# Binding an exposed loop on a SnoaL-like protein

How does an antibody bury nonpolar rings when a charged side chain sits among them? The rings favor shelter from water, while the charge needs water or a polar partner. This is the problem posed by our target, a bacterial SnoaL-like domain-containing protein.

Target sequence: MLEFRTAVEARDADAIAATLAEDVVFHSPVAFRPYPGKAMTAAILRGVLRVFEDFRYVRELSGDGGREHALMFEARIGDVAVTGCDFLHLDDDGLIDDFMVMVRPLSAAQALAAAMAAQFERIKAESEAG

Starting antibody Fv: VH: QVQLVQSGAEVKKPGSSVKVSCKASGGTLKNVNVHWVRQAPGQGLEWMGEIDTVLVSTDYNQRFKGRVTITADESTSTAYMELSSLRSEDTAVYYCARNSNELPTYVLAIWGQGTLVTVSS VL: DIVMTQTPLSLSVTPGQPASISCRSSQSLQISPGRNSLHWYLQKPGQSPQLLIYEVSNRFSGVPDRFSGSGSGTDFTLKISRVEAEDVGVYYCMQVLFIPGTFGQGTKLEIK

Predicted starting complex, target first:
């Protein structure tokens, strides 16, 4: 099993961060700008752990010799159901260097945007601390 | 098409503050990033900061952190940049810029006309 | 801060001749495979800057096809296949993948 998946299912923020390359770029489902770097990506993922309830991966696809992974998930934000997918690329050391998230439907994307906006100053502060 | 119209030129004394407005005409500032860029006389372009209207968050060039405040009022489709503790080296033309709706938020597709701020004693 | 280094800082070009401007970043501007967050702006005399090219090679609406961009990682090039009088101004490369956003020093293009 992909180490990232295990870490997320354990809700272990430090283990999640350990799977990221220093030069990872994160692509958010709700903000178009990319977020470069391990510190910021880890802080965003820590924020997402605070937002998603009942999170589980329901499907995993892999390709390119184990370098590409698509992890489909289900979750909830309050009473809003979320379906999404984590698209991961692994570098030569097996660390994530490209990380894109997509979500559906529109109500889920709107709920996620609002919940993340409420936490974004905290996320920025966490990324600077560590 | 959307245009950005900035407030008029200002002359300020050292130690004072200036607040430049940037109003969207023919559209809104919904779901865009508004960037502020300045240019001292005879010099190049310097990025000052931005506001993300979706996340309602700001990022500042650390050279200006503590003196610059960027805000947006969606109801009036106007963004603002306030620079405090003005010095003579803050004399510059100040531009606002934003993405067009079809382009990424980090692409400065639409620019205001610029606002000259002169700081002199 | 990401340093953006442009070369040359000044060009004097006979109308109809090509021009080439180089931009080097102090770190990679790659955002995903095949995509780099490097943009080109032109500031004509007395005017606000205007977008020419975004993400290395995409011409903005209304920009003539004599303008083209290329490059990846840390090295990027803007080319003008046939310089015209209206191309006079200062050309800037720019990134805001990393905060703070930074511009190159500018390349002033003049007609000889």
């Amino acid at each position: 099993m992909l180490e990232f998946r295990t870490a997320v299912e354990a809700r272990d923020a430090d283990a999640i961060a350990a799977t990221l390359a220093e030069d990872v770029v994160f692509h958010s489902p709700v903000a178009f700008r990319p977020y470069p770097g391990k510190a910021m990506t880890a802080a965003i993922l820590r924020g997402v752990l605070r937002v998603f309830e009942d999170f589980r991966y329901v499907r995993e696809l892999s390709g390119d010799g184990g370098r590409e992974h698509a992890l489909m998930f289900e979750a909830r934000i309050g009473d809003v159901a979320v379906t999404g997918c984590d698209f991961l690329h692994l570098d030569d050391d097996g660390l994530i260097d490209d990380f894109m998230v997509m979500v559906r439907p529109l109500s889920a994307a709107q709920a996620l945007a609002a919940a993340m906006a409420a936490q974004f100053e905290r996320i920025k502060a966490e990324s600077e601390a560590g | 098409q959307v245009q950005l119209v900035q407030s008029g030129a200002e002359v300020k004394k050292p130690g004072s503050s200036v607040k430049v407005s940037c109003k969207a005409s023919g559209g809104t500032l919904k779901n865009v990033n508004v960037h502020w860029v300045r240019q001292a006389p005879g010099q190049g372009l310097e990025w000052m900061g931005e506001i993300d209207t979706v996340l309602v968050s700001t990022d500042y060039n650390q050279r200006f952190k503590g003196r610059v405040t960027i805000t947006a009022d969606e109801s009036t489709s106007t963004a603002y940049m306030e620079l405090s503790s003005l010095r003579s080296e803050d004399t510059a033309v100040y531009y606002c810029a934003r993405n067009s709706n079809e382009l990424p938020t980090y692409v400065l597709a639409i620019w205001g006309q610029g606002t000259l701020v002169t700081v002199s004693s | 801060d990401i340093v953006m280094t442009q070369t040359p800082l000044s060009l004097s070009v006979t109308p109809g001749q090509p021009a080439s401007i180089s931009c080097r970043s102090s770190q990679s501007l790659q955002i995903s495979p095949g995509r780099n967050s490097l943009h080109w702006y032109l500031q004509k005399p007395g005017q606000s800057p205007q977008l020419l090219i975004y993400e290395v090679s995409n011409r903005f609406s209304g920009v003539p096809d004599r303008f083209s961009g290329s490059g990846s990682g840390t090295d990027f090039t803007l080319k003008i296949s046939r310089v015209e009088a209206e191309d006079v101004g200062v050309y800037y490369c720019m990134q805001v993948l990393f905060i703070p956003g930074t511009f190159g020093q500018g390349t002033k293009l003049e007609i000889k």

All structures and mutation effects here are computed rather than measured. Numbering is sequential along each chain, and antibody residues are marked heavy or light.

The site centres on a target loop containing F32, R33, P34 and P36, flanked by strands and a helix. Initially, heavy Y106 and light L97 lie against this loop, while heavy E50 and D59 form salt bridges with its arginine. Heavy L55 reaches the helix. Each round mutates the best design so far, called the template.

## 1. Light L97Q

The light L97Q variant's predicted affinity is far lower than the template's. In CDR-L3, the leucine rests on target P34 and P36 and makes a backbone hydrogen bond to target R33. The variant cannot be placed reliably, but a polar amide is plausibly a poor cover for two proline rings. Leucine stays.

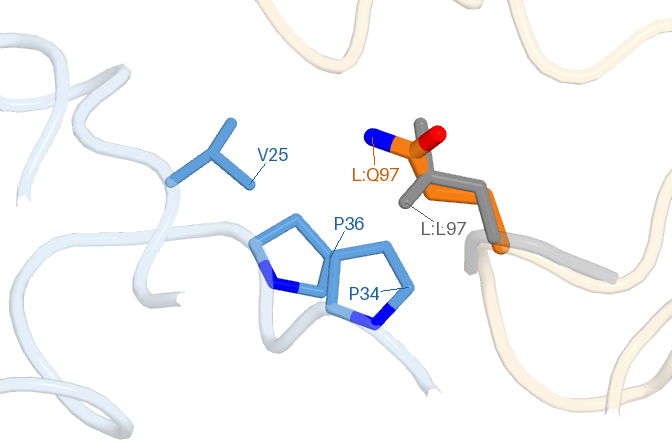
Light L97Q, with the old side chain gray, the new one orange, and target V25, P34 and P36 blue. These views use one predicted model apiece and draw its polar contacts as dashes; the description keeps to bonds found in a majority of the models.

## 2. Heavy V54L and N101G, light I31Y and F98Y

Following heavy V54L and N101G with light I31Y and F98Y, the modelled complex is about equally stable. Heavy L54 settles against target V30, and light Y98 still covers target P36. Light Y31 adds packing with target V25 and H27 but loses a backbone hydrogen bond. Elsewhere, new hydrogen bonds appear as heavy D59 loses its salt bridge to target R33. Gains and losses may cancel, and the template is unchanged.

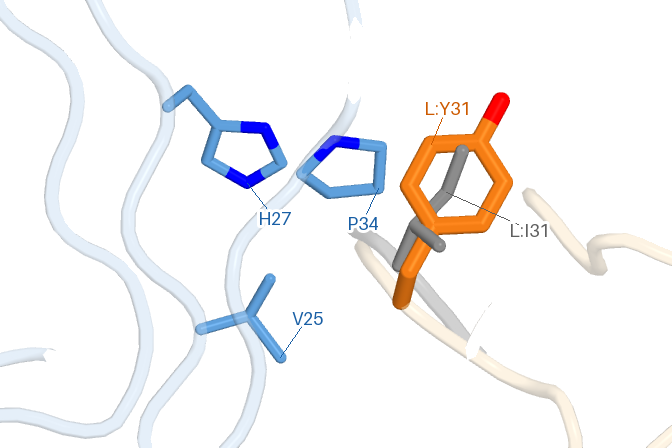
Light I31Y beside target V25, H27 and P34.

## 3. Heavy D52N and L55E, light I31L and I99V

With heavy D52N and L55E plus light I31L and I99V, the predicted interface is worse. In CDR-H2, heavy L55 covers target A31, M116, A117 and F120. Glutamate keeps only the alanine contact and hydrogen-bonds to the backbone of target F32, which heavy N52 also meets. The pose shifts, and light V99 hardly reaches target R33. A charge probably suits the nonpolar helix face poorly, though no mutation is isolated here. None is kept.

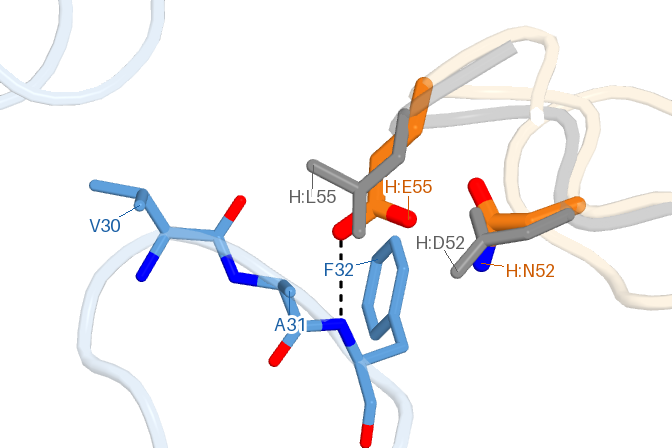
Heavy L55E and D52N near target V30, A31 and F32, with the old binder laid onto the new pose.

## 4. Heavy D59G

Heavy D59G alters CDR-H2, and the binder's predicted grip loosens. The aspartate pairs with target R33 and K124, linking loop and helix. Glycine has no carboxylate and makes the backbone more flexible. Either could matter, but there is no dependable pose to inspect. Aspartate stays.

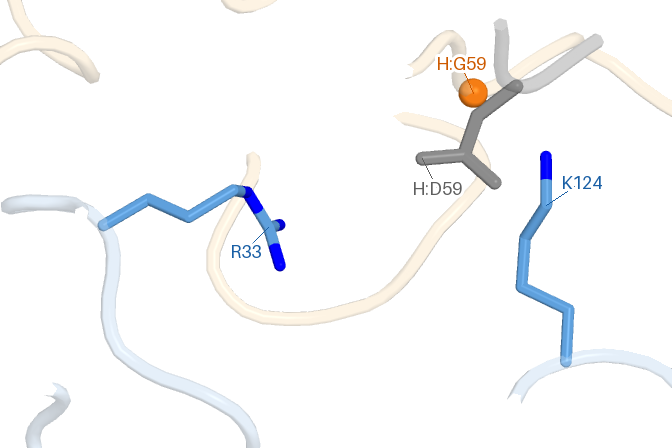
Heavy D59G with target R33 and K124.

## 5. Heavy E50D, D59L and Y106N, light I31L

The variant with heavy E50D, D59L and Y106N and light I31L has far lower predicted affinity. One acidic partner of target R33 is shortened, the other is removed, and the ring lying across target F32, R33 and P34 disappears. These losses look more serious than the conservative light-chain swap, but without a trustworthy pose that remains an inference. The template stands.

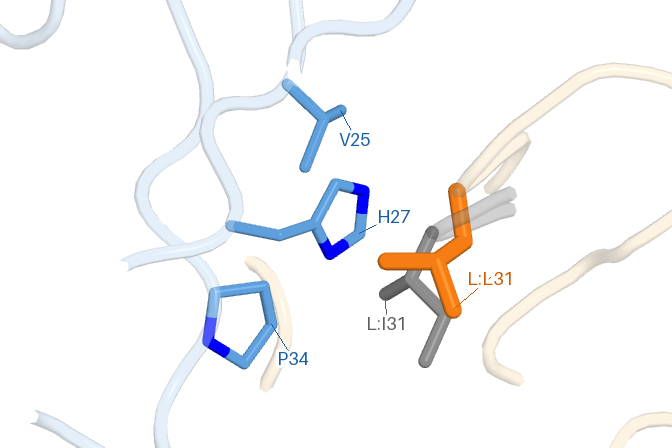
Light I31L near target V25, H27 and P34.

## 6. Heavy D52V, L55M and Y106W, light S32R

After heavy D52V, L55M and Y106W with light S32R, the complex is predicted to be much less stable. Heavy D52 and light S32 only graze the target, whereas heavy L55 and Y106 fit against its helix and loop. Methionine and tryptophan preserve their general chemistry but change their shapes. No reliable structure emerges to show which mutation matters, and all are dropped.

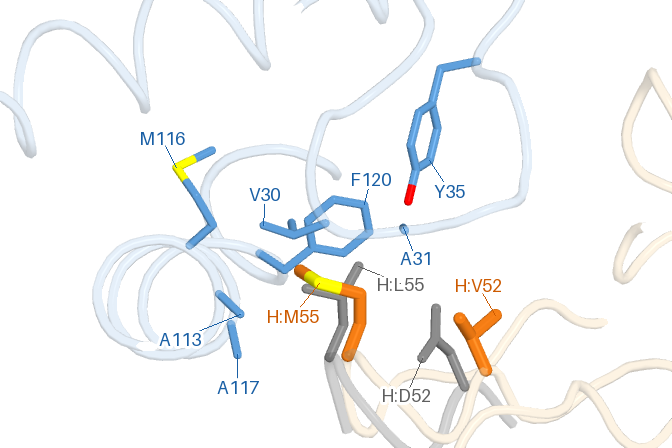
Heavy L55M and D52V with target residues including A31, M116, A117 and F120.

## 7. Heavy E102G

Heavy E102G gives a better predicted interface than the template. Neither residue at this CDR-H3 position makes steady contact with the target, but nearby heavy T105 now leans on target F32. The effect is probably indirect, with glycine letting the antibody loop settle differently. This variant becomes the template.

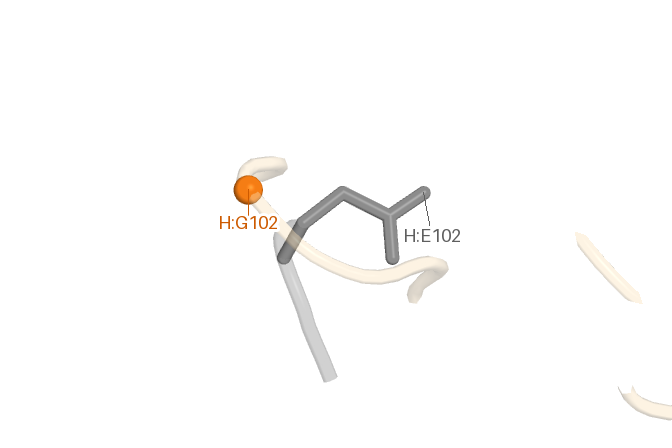
Heavy E102G, with no target residue close enough to be drawn.

## 8. Heavy N99Y and N101D, light I31V and N36Y

The binder receives heavy N99Y and N101D plus light I31V and N36Y, and its predicted grip tightens greatly. In CDR-H3, heavy Y99 meets target F32, an aromatic contact the asparagine could not offer. Light V31 preserves the isoleucine's contacts, while heavy D101 and light Y36 make no steady ones.

Meanwhile, heavy P104 and T105 stop packing against target F32, and heavy D59 loses its bridge to target R33. Heavy V54 gains target V30, and light P33 gains target H89. The new ring is a plausible cause, though this round cannot separate the mutations. All four enter the template.

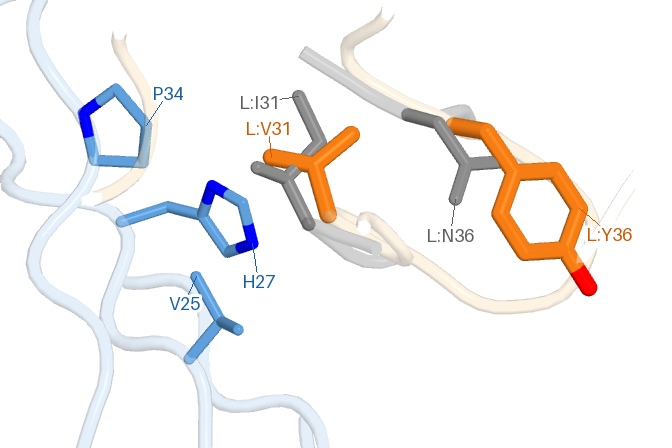
Light I31V and N36Y with target V25, H27 and P34.

## 9. Heavy S57F and T105V, light P33L and F98M

With heavy S57F and T105V and light P33L and F98M, expected affinity falls far below the template's. Heavy S57 sits against target F120 and hydrogen-bonds to target K124. Phenylalanine lacks the hydroxyl and may crowd the helix. The light chain also gives up rings that meet target H89, D98 and P36. The pose is too uncertain to assign a cause, and nothing is carried forward.

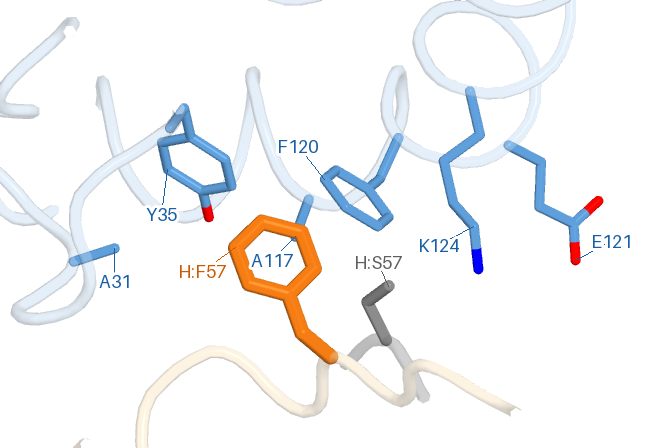
Heavy S57F near target A117, F120, E121 and K124.

## 10. Heavy D52I, Y99M and T105Y, light P33Y

Following heavy D52I, Y99M and T105Y with light P33Y, the modelled complex is less stable. Heavy M99 still meets target F32, and heavy I52 gains target R33, but heavy Y105 finds no steady partner. In CDR-L1, light Y33 keeps target H89 and loses target D98. These mixed changes offer no clear explanation. The template remains.

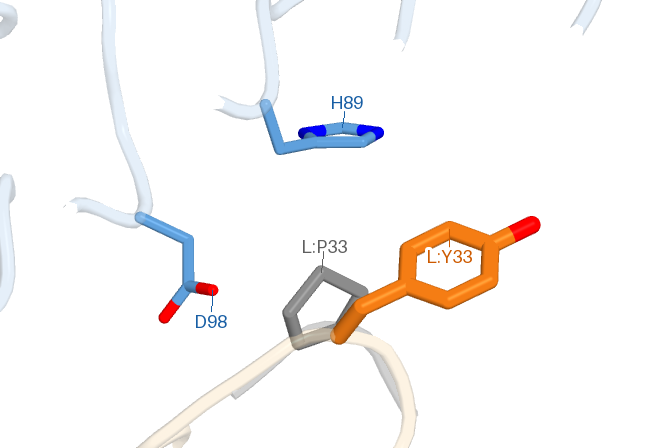
Light P33Y beside target H89 and D98.

## 11. Light P33R

For light P33R alone, the computed interface is worse. The proline rests on target H89 and D98. Arginine keeps the histidine contact, adds a hydrogen bond to it, and forms salt bridges with target D64 and E68. Packing on target D98 is lost, as is that of heavy V54 on target V30. The contacts do not readily explain the decline, although exposed salt bridges often barely repay the cost of displacing water. Proline is retained.

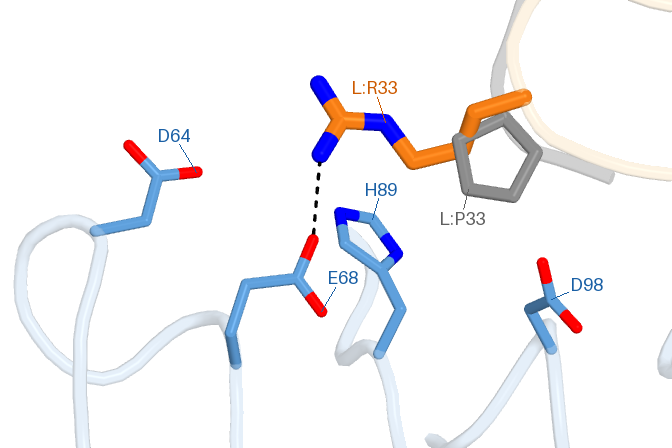
Light P33R with target D64, E68, H89 and D98.

## 12. Heavy Y99N

Heavy Y99N restores the starting residue, and the predicted grip loosens sharply. The contact with target F32 vanishes, and although heavy P104 moves in, heavy V54, heavy Y106 and light P33 each lose some packing. This reversion isolates one mutation from round 8, suggesting that the tyrosine both covers target F32 and steadies the wider interface. Tyrosine stays.

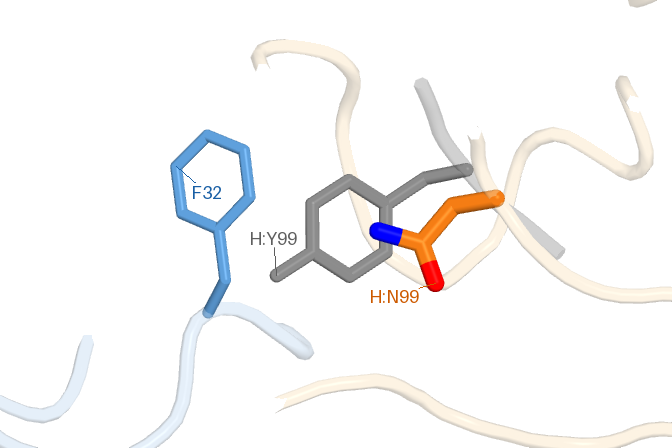
Heavy Y99N beside target F32.

## 13. Heavy Y99F and Y106V, light P33L and L97V

The variant combining heavy Y99F and Y106V with light P33L and L97V has lower predicted affinity. Heavy F99 and light V97 preserve their predecessors' packing. However, the smaller heavy V106 loses target P34, as does light V31, and light L33 loses target D98. Poorer coverage of the target proline may contribute. The template is unchanged.

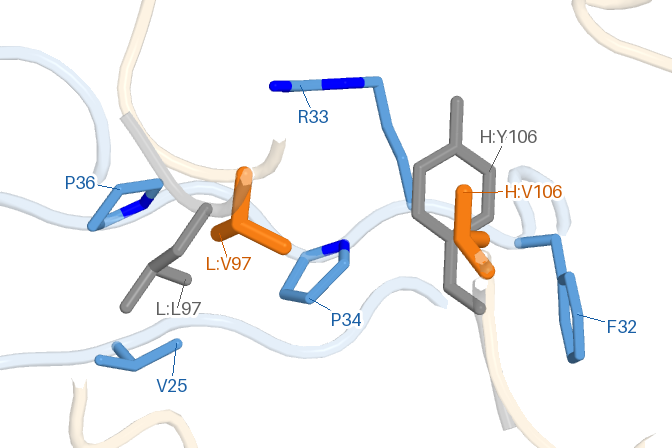
Light L97V and heavy Y106V with target V25, F32, R33, P34 and P36.

## 14. Heavy T105R

Following heavy T105R, the computed complex is far less stable. Threonine only brushes target F32, whereas arginine lies against it. At the same time, heavy Y99 and Y106 both lose that ring, and heavy S57 loses target F120. The long side chain appears to displace better partners, so it is not adopted.

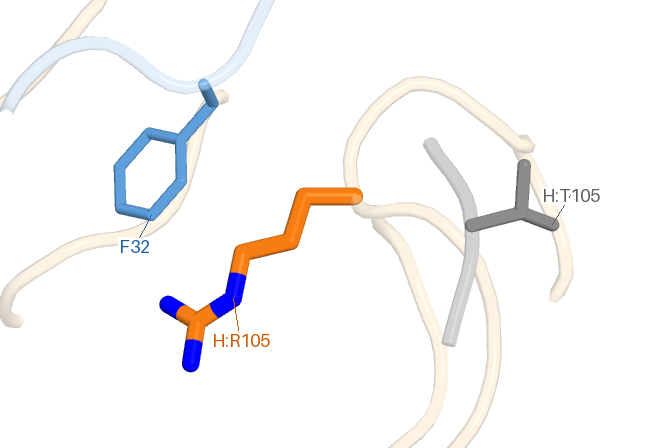
Heavy T105R and target F32, with the old binder laid onto the new pose.

## 15. Heavy L103F and T105S, light P33R and F60L

Heavy L103F and T105S with light P33R and F60L yield a better predicted interface. Both heavy positions still only skim target F32, and light position 60, in CDR-L2, has no steady contact before or after. Light R33 rests on target H89 and hydrogen-bonds to it, without the salt bridges of round 11. Because that arginine was unfavorable alone, its companions probably offset or alter its effect, though the contacts do not show how. All four join the template.

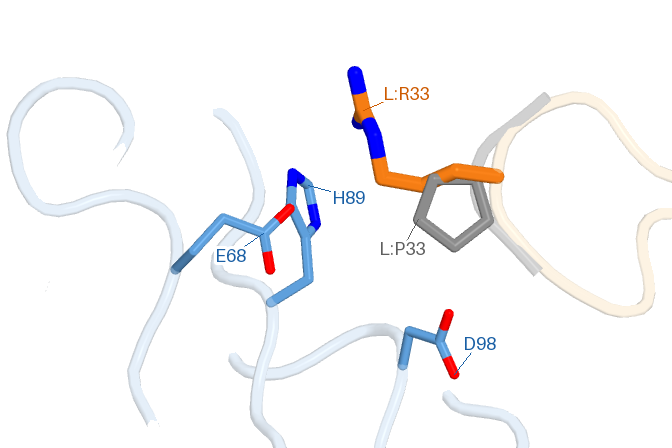
Light P33R with target E68, H89 and D98.

## 16. Heavy S57D and Y99N, light S32G and R33I

The binder takes heavy S57D and Y99N plus light S32G and R33I, and its modelled grip weakens greatly. Heavy D57 forms salt bridges with target R33 and K124, but heavy E50 loses its own. Light I33 gives up the hydrogen bond to target H89, and light G32 remains marginal. Neither heavy N99 nor Y106 now covers target F32, a likely contributor given round 12. The template stands.

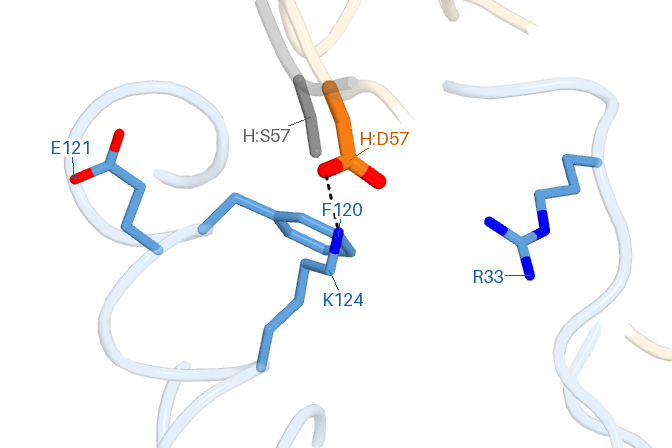
Heavy S57D with target R33, F120, E121 and K124.

## What this target wants

The best design comes from round 15 and is predicted to bind far better than the start, with a confidently modelled interface. It carries heavy N99Y, N101D, E102G, L103F and T105S, and light I31V, P33R, N36Y and F60L.

Final sequence: VH: QVQLVQSGAEVKKPGSSVKVSCKASGGTLKNVNVHWVRQAPGQGLEWMGEIDTVLVSTDYNQRFKGRVTITADESTSTAYMELSSLRSEDTAVYYCARYSDGFPSYVLAIWGQGTLVTVSS VL: DIVMTQTPLSLSVTPGQPASISCRSSQSLQVSRGRYSLHWYLQKPGQSPQLLIYEVSNRLSGVPDRFSGSGSGTDFTLKISRVEAEDVGVYYCMQVLFIPGTFGQGTKLEIK

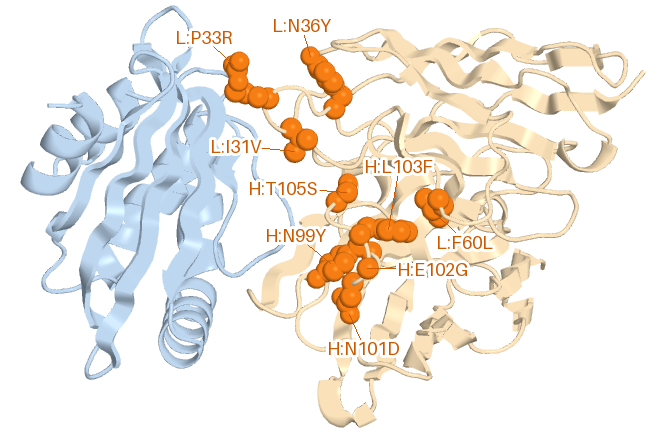
The final complex, with the target pale blue, the binder pale orange, and side chains that differ from the start as orange spheres.

The predictions favor surrounding the target loop's rings with nonpolar surface: tyrosines at heavy 99 and 106 against target F32, leucine at light 97 over target P34 and P36, and an aromatic residue at light 98. They also favor acids at heavy 50 and 59, opposite target R33 and K124. Along the helix, they favor leucine at heavy 55 and a small hydrogen-bonding residue at heavy 57. Single mutations support heavy Y99, heavy D59 and light L97 directly, while the rest depend on contacts and combined changes.

The predictions argue against polar replacements over the nonpolar patches, removal of the paired acids, and a long side chain at heavy 105. Extra salt bridges do not by themselves improve predicted binding, so any new contact should be weighed against the packing it displaces, especially around target F32.